# Nanobody substitutions against a Paenibacillus metallophosphoesterase family protein

Target, a metallophosphoesterase family protein from Paenibacillus (possibly a single domain): MTGRAGKPNRMSEEEYIGELQKLLRRNPDVLMLHQGPDVPAFGLPGHAGIRRELSAGPPLLLCCGHVHWDRPMAELDNGTQVINTDGRVLVFAAAELD

Starting nanobody, numbered sequentially rather than by an antibody scheme: EVQLLESGGGLVQAGDSLRLSCAASGRTSSLLAMGWFRQAPGKEREFVAAIILIVDITYYADSVKGRFTISRDNAKNTVYLQMNSLKPEDTAIYYCAAHKFGEAVRLYDADGVNYWGQGTQVTVSS

Modelled complex:
């Protein structure tokens, strides 16, 4: 038996995007997510569904991590600035939250 | 809790400069951003400028872009607002504002501010 039976510990993609949509409806200027978008224009890896959701709305500042980027920041087509905090701010944010 | 203490306000003539300071004390490690709002007589508090403390990204109201600069010192507990080319329309009480870390933070809206200073008067005569 895995840790998934009767107590799902991980969100499906649909559930995760749904929670992101709830946060976006609050019209944030700064959003903090564990996982961030890809940025194909610069070859930066990430989640395409998150990119689509962010690009559909007004620009904001996103702090995220999880995936390594060879640069700390990138801008989406709608003007959203993405800060990749992997190895930089994630350590700081985890210490502050714990 | 965080306490914010502003200084640097005063009476100046149009075209002059002023520098406002805001020192934060208390649980300052909980802060994501600091900034400034202002309130002219008979008006609502309006956004002026903000800085994201972890990366020094800055934001400005359109009415002050190019004239005002927000910055902070290396200690990261004090922010400054350098106000150049002041106009009579800049006359207001200037309030330091601070935002806590959160999943979704609103910088431009006074309702998104977690901590306020007491305000410092800036008066610009023509």
């Amino acid at each position: 038996m895995t840790g998934r039976a009767g107590k799902p510990n991980r969100m499906s993609e649909e559930e995760y995007i749904g929670e992101l949509q709830k946060l976006l409806r609050r019209n944030p200027d700064v959003l903090m997510l564990h996982q961030g978008p890809d940025v194909p224009a610069f070859g930066l890896p990430g989640h395409a569904g998150i990119r689509r959701e962010l690009s559909a709305g007004p620009p904001l500042l996103l702090c995220c991590g999880h995936v390594h980027w060879d640069r700390p920041m990138a801008e989406l087509d709608n003007g959203t600035q993405v800060i990749n905090t992997d190895g930089r701010v994630l350590v700081f944010a985890a210490a502050e939250l714990d | 809790e965080v306490q914010l203490l502003e200084s640097g306000g005063g009476l100046v003539q149009a075209g002059d400069s002023l520098r406002l300071s805001c020192a934060a004390s208390g649980r300052t490690s909980s802060l994501l951003a600091m900034g400034w709002f202002r309130q002219a007589p008979g008006k609502e508090r309006e956004f002026v400028a903000a800085i994201i403390l972890i990366v020094d990204i800055t934001y400005y109201a359109d009415s002050v872009k190019g004239r005002f600069t927000i910055s902070r010192d290396n200690a990261k507990n004090t922010v400054y607002l350098q106000m150049n080319s002041l106009k009579p329309e800049d006359t207001a009480i200037y309030y330091c504002a601070a935002h806590k870390f959160g999943e979704a933070v609103r910088l431009y809206d006074a309702d998104g501010v977690n901590y306020w200073g007491q305000g410092t008067q800036v008066t610009v005569s023509s």

All structures and outcomes here were computed predictions, not laboratory measurements.

## The CDR loops against the target's strands

The first variant combined Leu32Trp in CDR1 with Tyr108Val in CDR3. Binder Leu32 had rested on target Val30, while Tyr108 lay against target Asp29 and hydrogen-bonded to it through the backbone. The verdict on the pair was reduced predicted binding, so the starting design remained the running best. The variant could not be placed reliably, leaving the cause unclear.

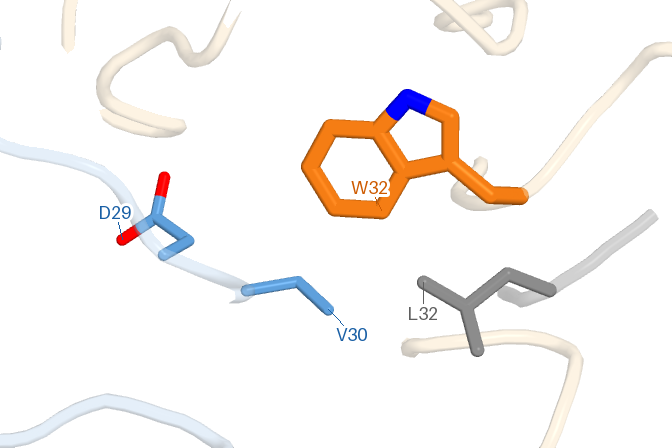
Leu32Trp near target Asp29 and Val30, with the old side chain gray, the new one orange and target residues blue. Each close-up shows one of several predicted models, with close polar atoms joined by dashes; the description keeps to bonds found in a majority of the models.

Glu103Leu and Val105Tyr both lay in CDR3. Binder Glu103 had touched target Leu23 and paired its backbone with target Met32, and Val105 had paired likewise with target Asp29 and Val30. With these substitutions, predicted affinity fell. No dependable pose emerged; a bulky tyrosine may have disturbed the backbone pairing, but its effect was not isolated.

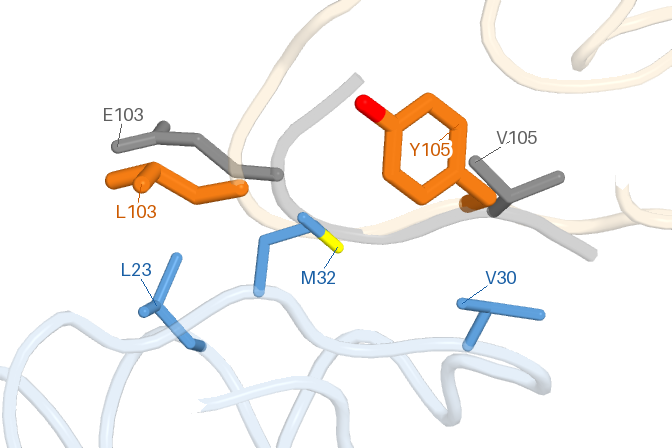
Glu103Leu and Val105Tyr with target Leu23, Val30 and Met32.

Ile54Met and Glu103Arg replaced a CDR2 residue lying on target Phe92 and the glutamate beside target Leu23 and Met32. The result was a tighter predicted binder than the running best, and both substitutions were carried forward. Met54 now met target Val89, while Arg103 kept the glutamate's contacts. Either methionine's flexibility or the reversed charge at 103 could have helped.

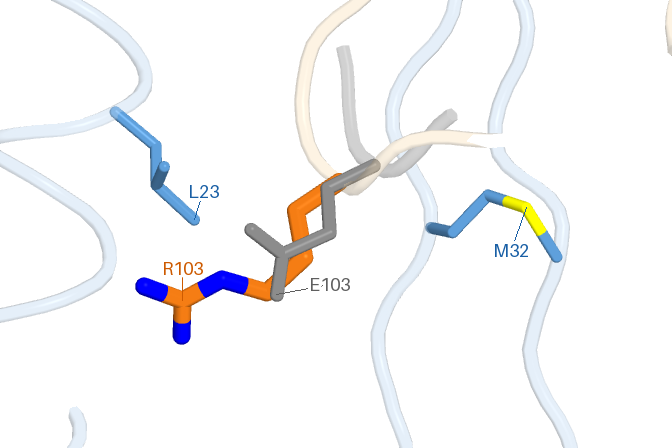
Glu103Arg with target Leu23 and Met32.

Tyr59Arg came with Leu107Gln. Binder Tyr59 had only grazed target Leu61, whereas Leu107 sat against target Asp29 and Val30, its backbone hydrogen-bonded to Asp29. Taking on both meant a large predicted loss of binding, and they were dropped. The model found no convincing arrangement. Polar glutamine may have suited Val30 poorly, though the arginine could also have contributed.

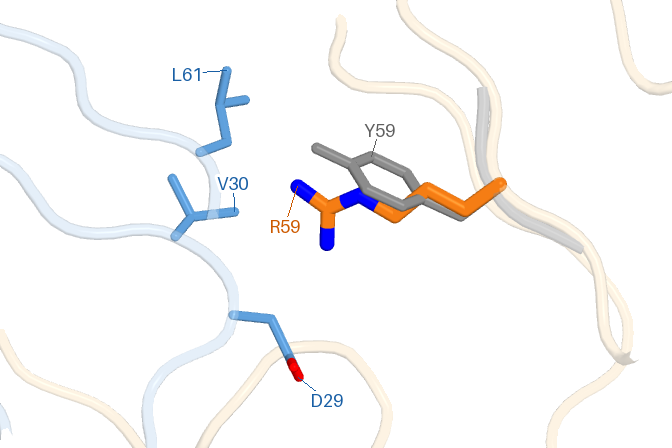
Tyr59Arg, overlaid on the earlier design's pose, with target Asp29, Val30 and Leu61.

## CDR3 beside the target's helix, loop and strand

Ala104Ile and Arg106Tyr changed a small binder residue resting on target Pro28 and a long one that merely brushed target Arg26 through Asp29. Introducing them increased predicted affinity, and both joined the running best. Ile104 reached target Leu23 and Arg26 as well as Pro28. Tyr106 lay against Pro28 and hydrogen-bonded to the Arg26 backbone. Elsewhere, binder Val55 gained contact with target Met73, and binder Val105 with target Val30. Fuller packing around the end of the helix probably helped, although neither substitution could be credited alone.

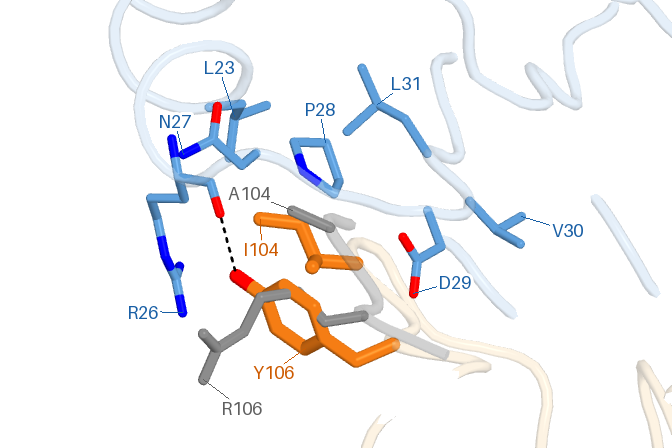
Ala104Ile and Arg106Tyr with target Leu23 and Arg26 through Leu31.

Gly102Gln added a side chain where the binder had scarcely met target Met32. The verdict was improved predicted binding, and Gln102 was kept. The glutamine still only skimmed Met32, and binder Phe101 lost its contact with target Phe92, so the contacts did not explain the gain.

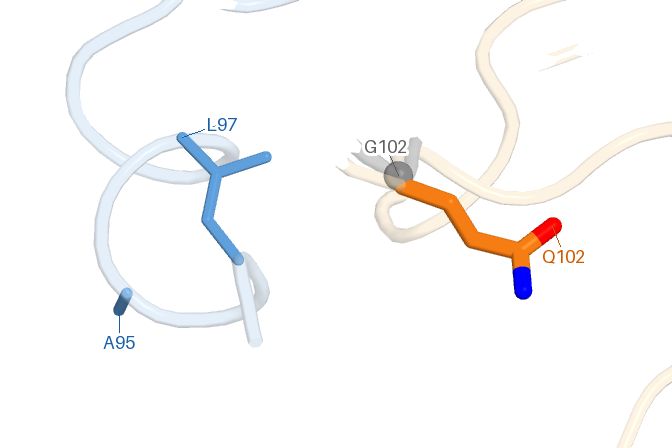
Gly102Gln with target Ala95 and Leu97.

## Around target Val30, Met32 and Cys63

Leu32Ile altered the CDR1 leucine, which by then rested on target Val30 and Met32. This variant was predicted to bind about as tightly as the running best and was not adopted. The pose shifted: Ile32 made only glancing contact with target Val30, Met32 and Cys63, while binder Met54 picked up target Thr85. The new packing may have offset the looser fit at 32.

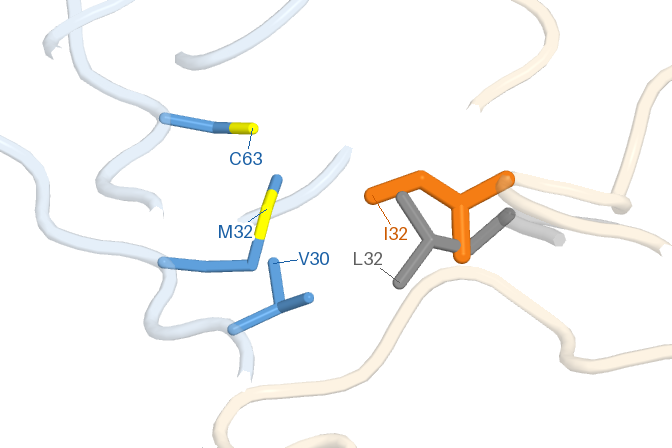
Leu32Ile with target Val30, Met32 and Cys63.

Arg103Gly removed a side chain that had lain along target Leu23 and hydrogen-bonded to the backbone of target Met32. For the binder, the result was a large loss of predicted binding. Gly103 retained the backbone pairing with Met32, and binder Ile104 gained target Leu31, but the arginine's side-chain contacts were gone. Backbone pairing alone seemed insufficient, and glycine may also have made the loop floppier.

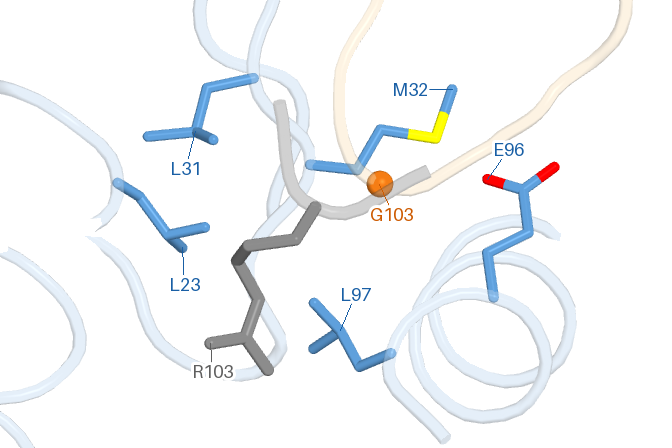
Arg103Gly with target Leu23, Leu31, Met32, Glu96 and Leu97.

Met54Leu was paired with Gln102Ala. In the running best, Met54 sat on target Cys63 and Gln102 lightly touched target Met32. Introducing the pair sharply decreased predicted affinity. With no reliable pose, the loss could not be assigned to either leucine's branched shape or the shorter side chain at 102.

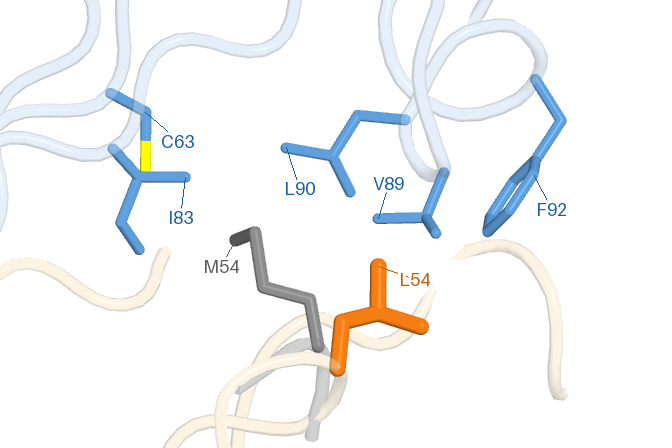
Met54Leu, overlaid on the earlier design's pose, with target Cys63, Ile83, Val89, Leu90 and Phe92.

## CDR3 along target Leu23 to Val30

Val105Leu lengthened a binder residue that touched target Val30 and paired its backbone with Asp29 and Val30. The verdict was greatly reduced predicted binding. Leu105 preserved those interactions, but binder Leu32 lost its hold on target Val30. The larger side chain may have crowded Leu32 away, a reminder that even a conservative substitution can disturb a neighbour's contact.

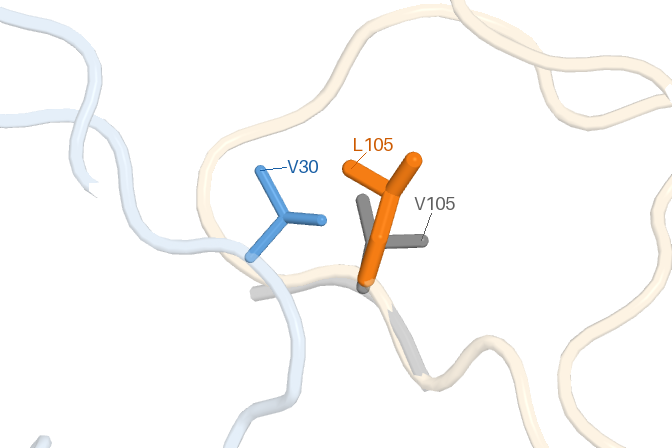
Val105Leu with target Val30.

Tyr108Phe removed the hydroxyl from the binder tyrosine lying against target Asp29. With this modification, predicted affinity held roughly steady, and the running best kept Tyr108. Phe108 made the same packing contact and backbone hydrogen bond, suggesting that the hydroxyl contributed little.

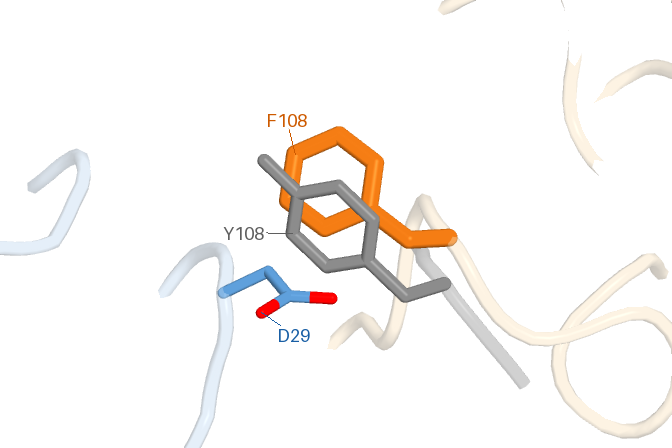
Tyr108Phe with target Asp29.

Ile104Gln put a polar amide where the binder's isoleucine had nestled among target Leu23, Arg26 and Pro28. The result was a far looser predicted binder than the running best. Gln104 still touched Leu23 and Pro28 and added a hydrogen bond to the Leu23 backbone, but it lost Arg26. The new bond apparently did not repay the lost nonpolar packing and the cost of drawing an amide out of water.

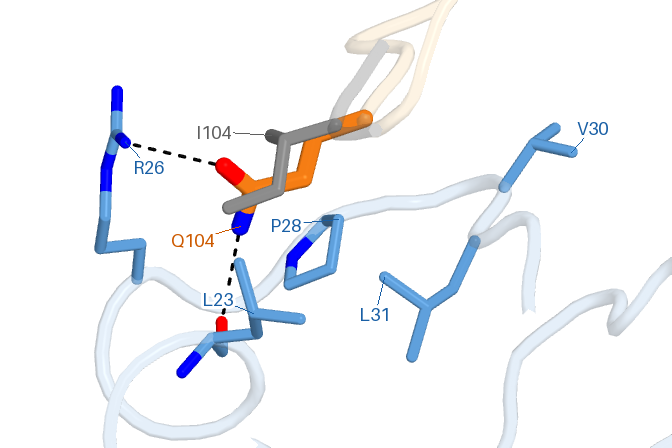
Ile104Gln with target Leu23, Arg26, Pro28, Val30 and Leu31.

Arg27Asn accompanied Leu107His. Binder Arg27 had no consistent target contact, while Leu107 lay on target Asp29 and Val30. Taking on both brought a large predicted loss of binding. The binder's placement became uncertain. Because only Leu107 had steadily engaged the target, its exchange for a polar ring was the likelier cause, though this was not tested alone.

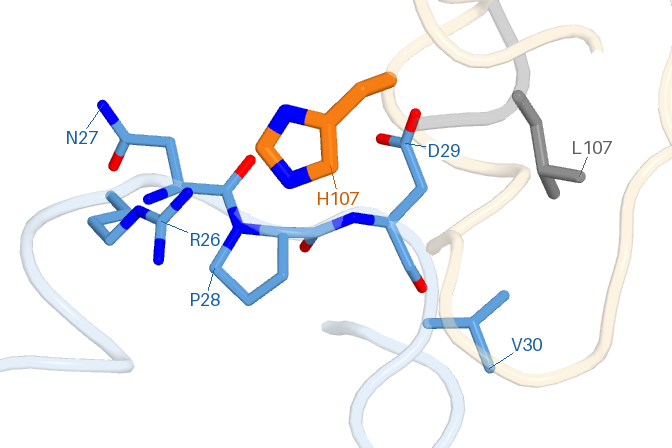
Leu107His, overlaid on the earlier design's pose, with target Arg26 through Val30.

## Nonpolar contacts across the CDRs

Leu32Ile returned alongside Met54Ile, replacing binder residues that touched target Val30 and Met32, and target Cys63, respectively. Introducing them left predicted affinity essentially unchanged, and neither was kept. Ile32 held on to Met32, and Ile54 settled against target Ile83. This nonpolar surface seemed to allow more than one packing arrangement.

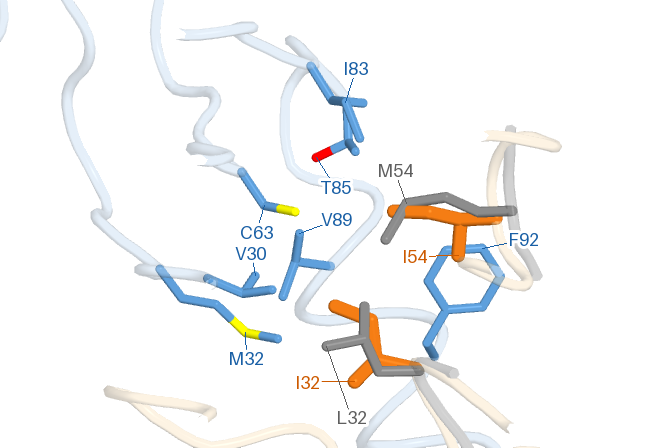
Met54Ile and Leu32Ile with target residues including Val30, Met32, Cys63 and Ile83.

Ser29Trp was combined with Ile104Met. Binder Ser29 had made no lasting contact, whereas Ile104 touched target Leu23, Arg26 and Pro28. The verdict was about the same predicted binding, so the running best stood. Trp29 found no steady partner either, and Met104 reproduced the isoleucine's contacts. Set beside the similarly sized glutamine, methionine suggested that nonpolar character mattered more at 104 than exact shape.

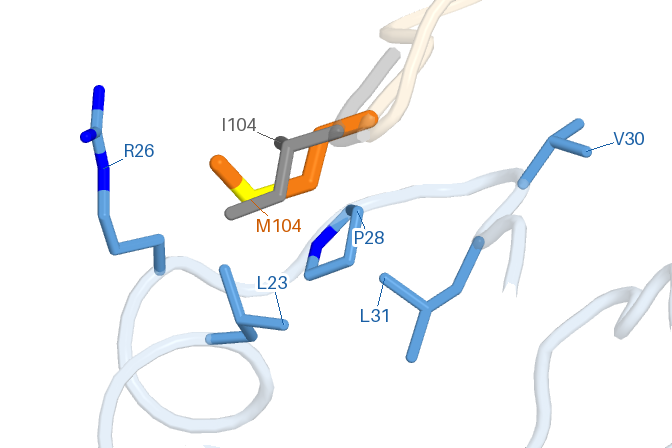
Ile104Met with target Leu23, Arg26, Pro28, Val30 and Leu31.

Gln102Leu and Val105Trp replaced the binder glutamine that grazed target Met32 and the valine that paired with target Asp29 and Val30. Through these substitutions, predicted affinity fell steeply. No trustworthy pose was found. Tryptophan's bulk fitted the earlier losses with leucine and tyrosine at 105, although a contribution from Leu102 could not be excluded.

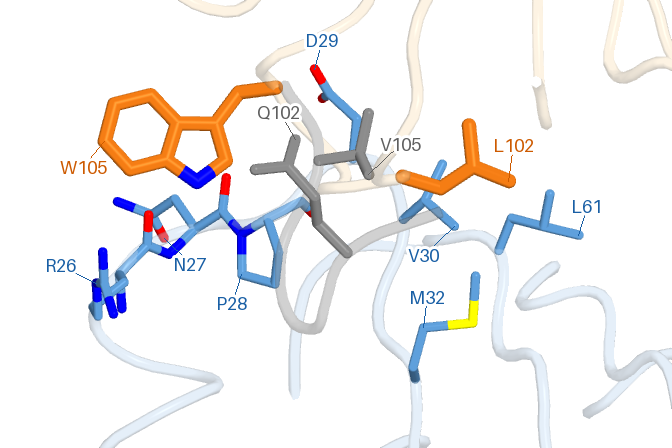
Gln102Leu and Val105Trp, overlaid on the earlier design's pose, with target Arg26 through Val30, Met32 and Leu61.

Leu32Ile and Leu107Tyr changed binder leucines that shared target Val30, with Leu32 also on target Met32 and Leu107 on target Asp29. The variant was predicted to bind far more loosely than the running best, and it could not be positioned with confidence. Since Leu32Ile alone had made little difference, the tyrosine was probably responsible, perhaps because its ring did not fit the leucine's space.

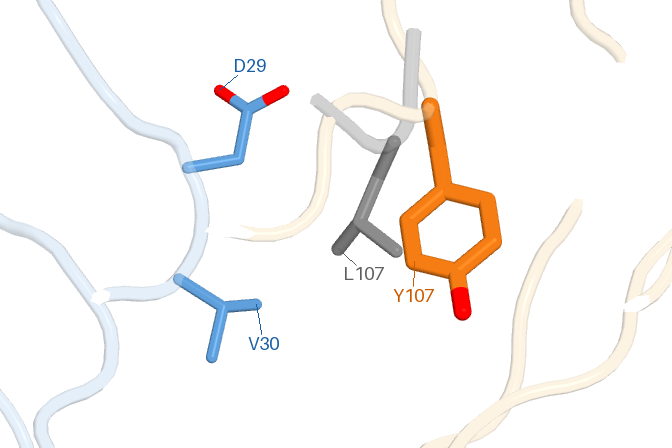
Leu107Tyr, overlaid on the earlier design's pose, with target Asp29 and Val30.

Ile104Glu and Leu107Phe altered the binder's contact with target Leu23, Arg26 and Pro28 and its contact with target Asp29 and Val30. Taking on the pair resulted in a large predicted loss of binding, with no settled pose to inspect. A charge in the nonpolar site at 104 and another ring at 107 were both plausible causes.

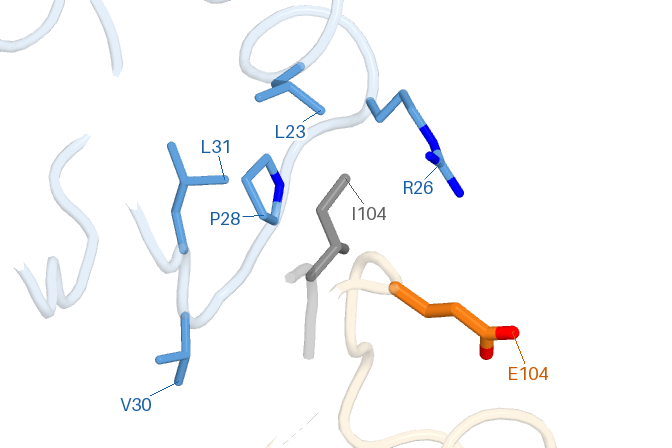
Ile104Glu, overlaid on the earlier design's pose, with target Leu23, Arg26, Pro28, Val30 and Leu31.

## The whole interface

The overall best design carried Ile54Met, Gly102Gln, Glu103Arg, Ala104Ile and Arg106Tyr. Its predicted binding was far better than that of the start, and its interface was modelled with moderate confidence.

Final sequence: EVQLLESGGGLVQAGDSLRLSCAASGRTSSLLAMGWFRQAPGKEREFVAAIILMVDITYYADSVKGRFTISRDNAKNTVYLQMNSLKPEDTAIYYCAAHKFQRIVYLYDADGVNYWGQGTQVTVSS

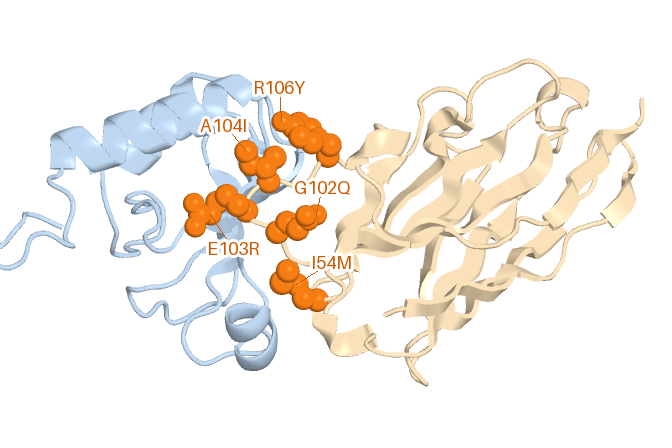
The final complex, with the target pale blue, the binder pale orange and side chains that differ from the start as orange spheres.

The predictions favored a binder whose CDR3 ran along the target strand from Asp29 to Met32, held by backbone hydrogen bonds from binder positions 103, 105, 107 and 108. They favored arginine at 103, reaching target Leu23 and Met32, and a sizeable nonpolar residue at 104, isoleucine or methionine, against target Leu23, Arg26 and Pro28. Compact valine at 105 and leucine at 107 covered target Val30, and either tyrosine or phenylalanine served at 108. Tyrosine at 106 fitted against target Arg26 and Pro28 but was never tested alone, while glutamine at 102 helped for no evident structural reason.

Nonpolar binder residues supplied the remaining modelled contacts: Leu32 and Phe101 around target Met32, and Ile52, Met54, Val55 and Ile57 across target Leu61, Cys63, Met73 and Ile83. Isoleucine was tolerated at 32, alone or together with isoleucine at 54.

The predictions argued most directly against glycine at 103, a polar side chain at 104 and anything larger than valine at 105. They also disfavored polar or aromatic replacements at 107 and the combination of Leu54 with Ala102, although that evidence came only from paired substitutions.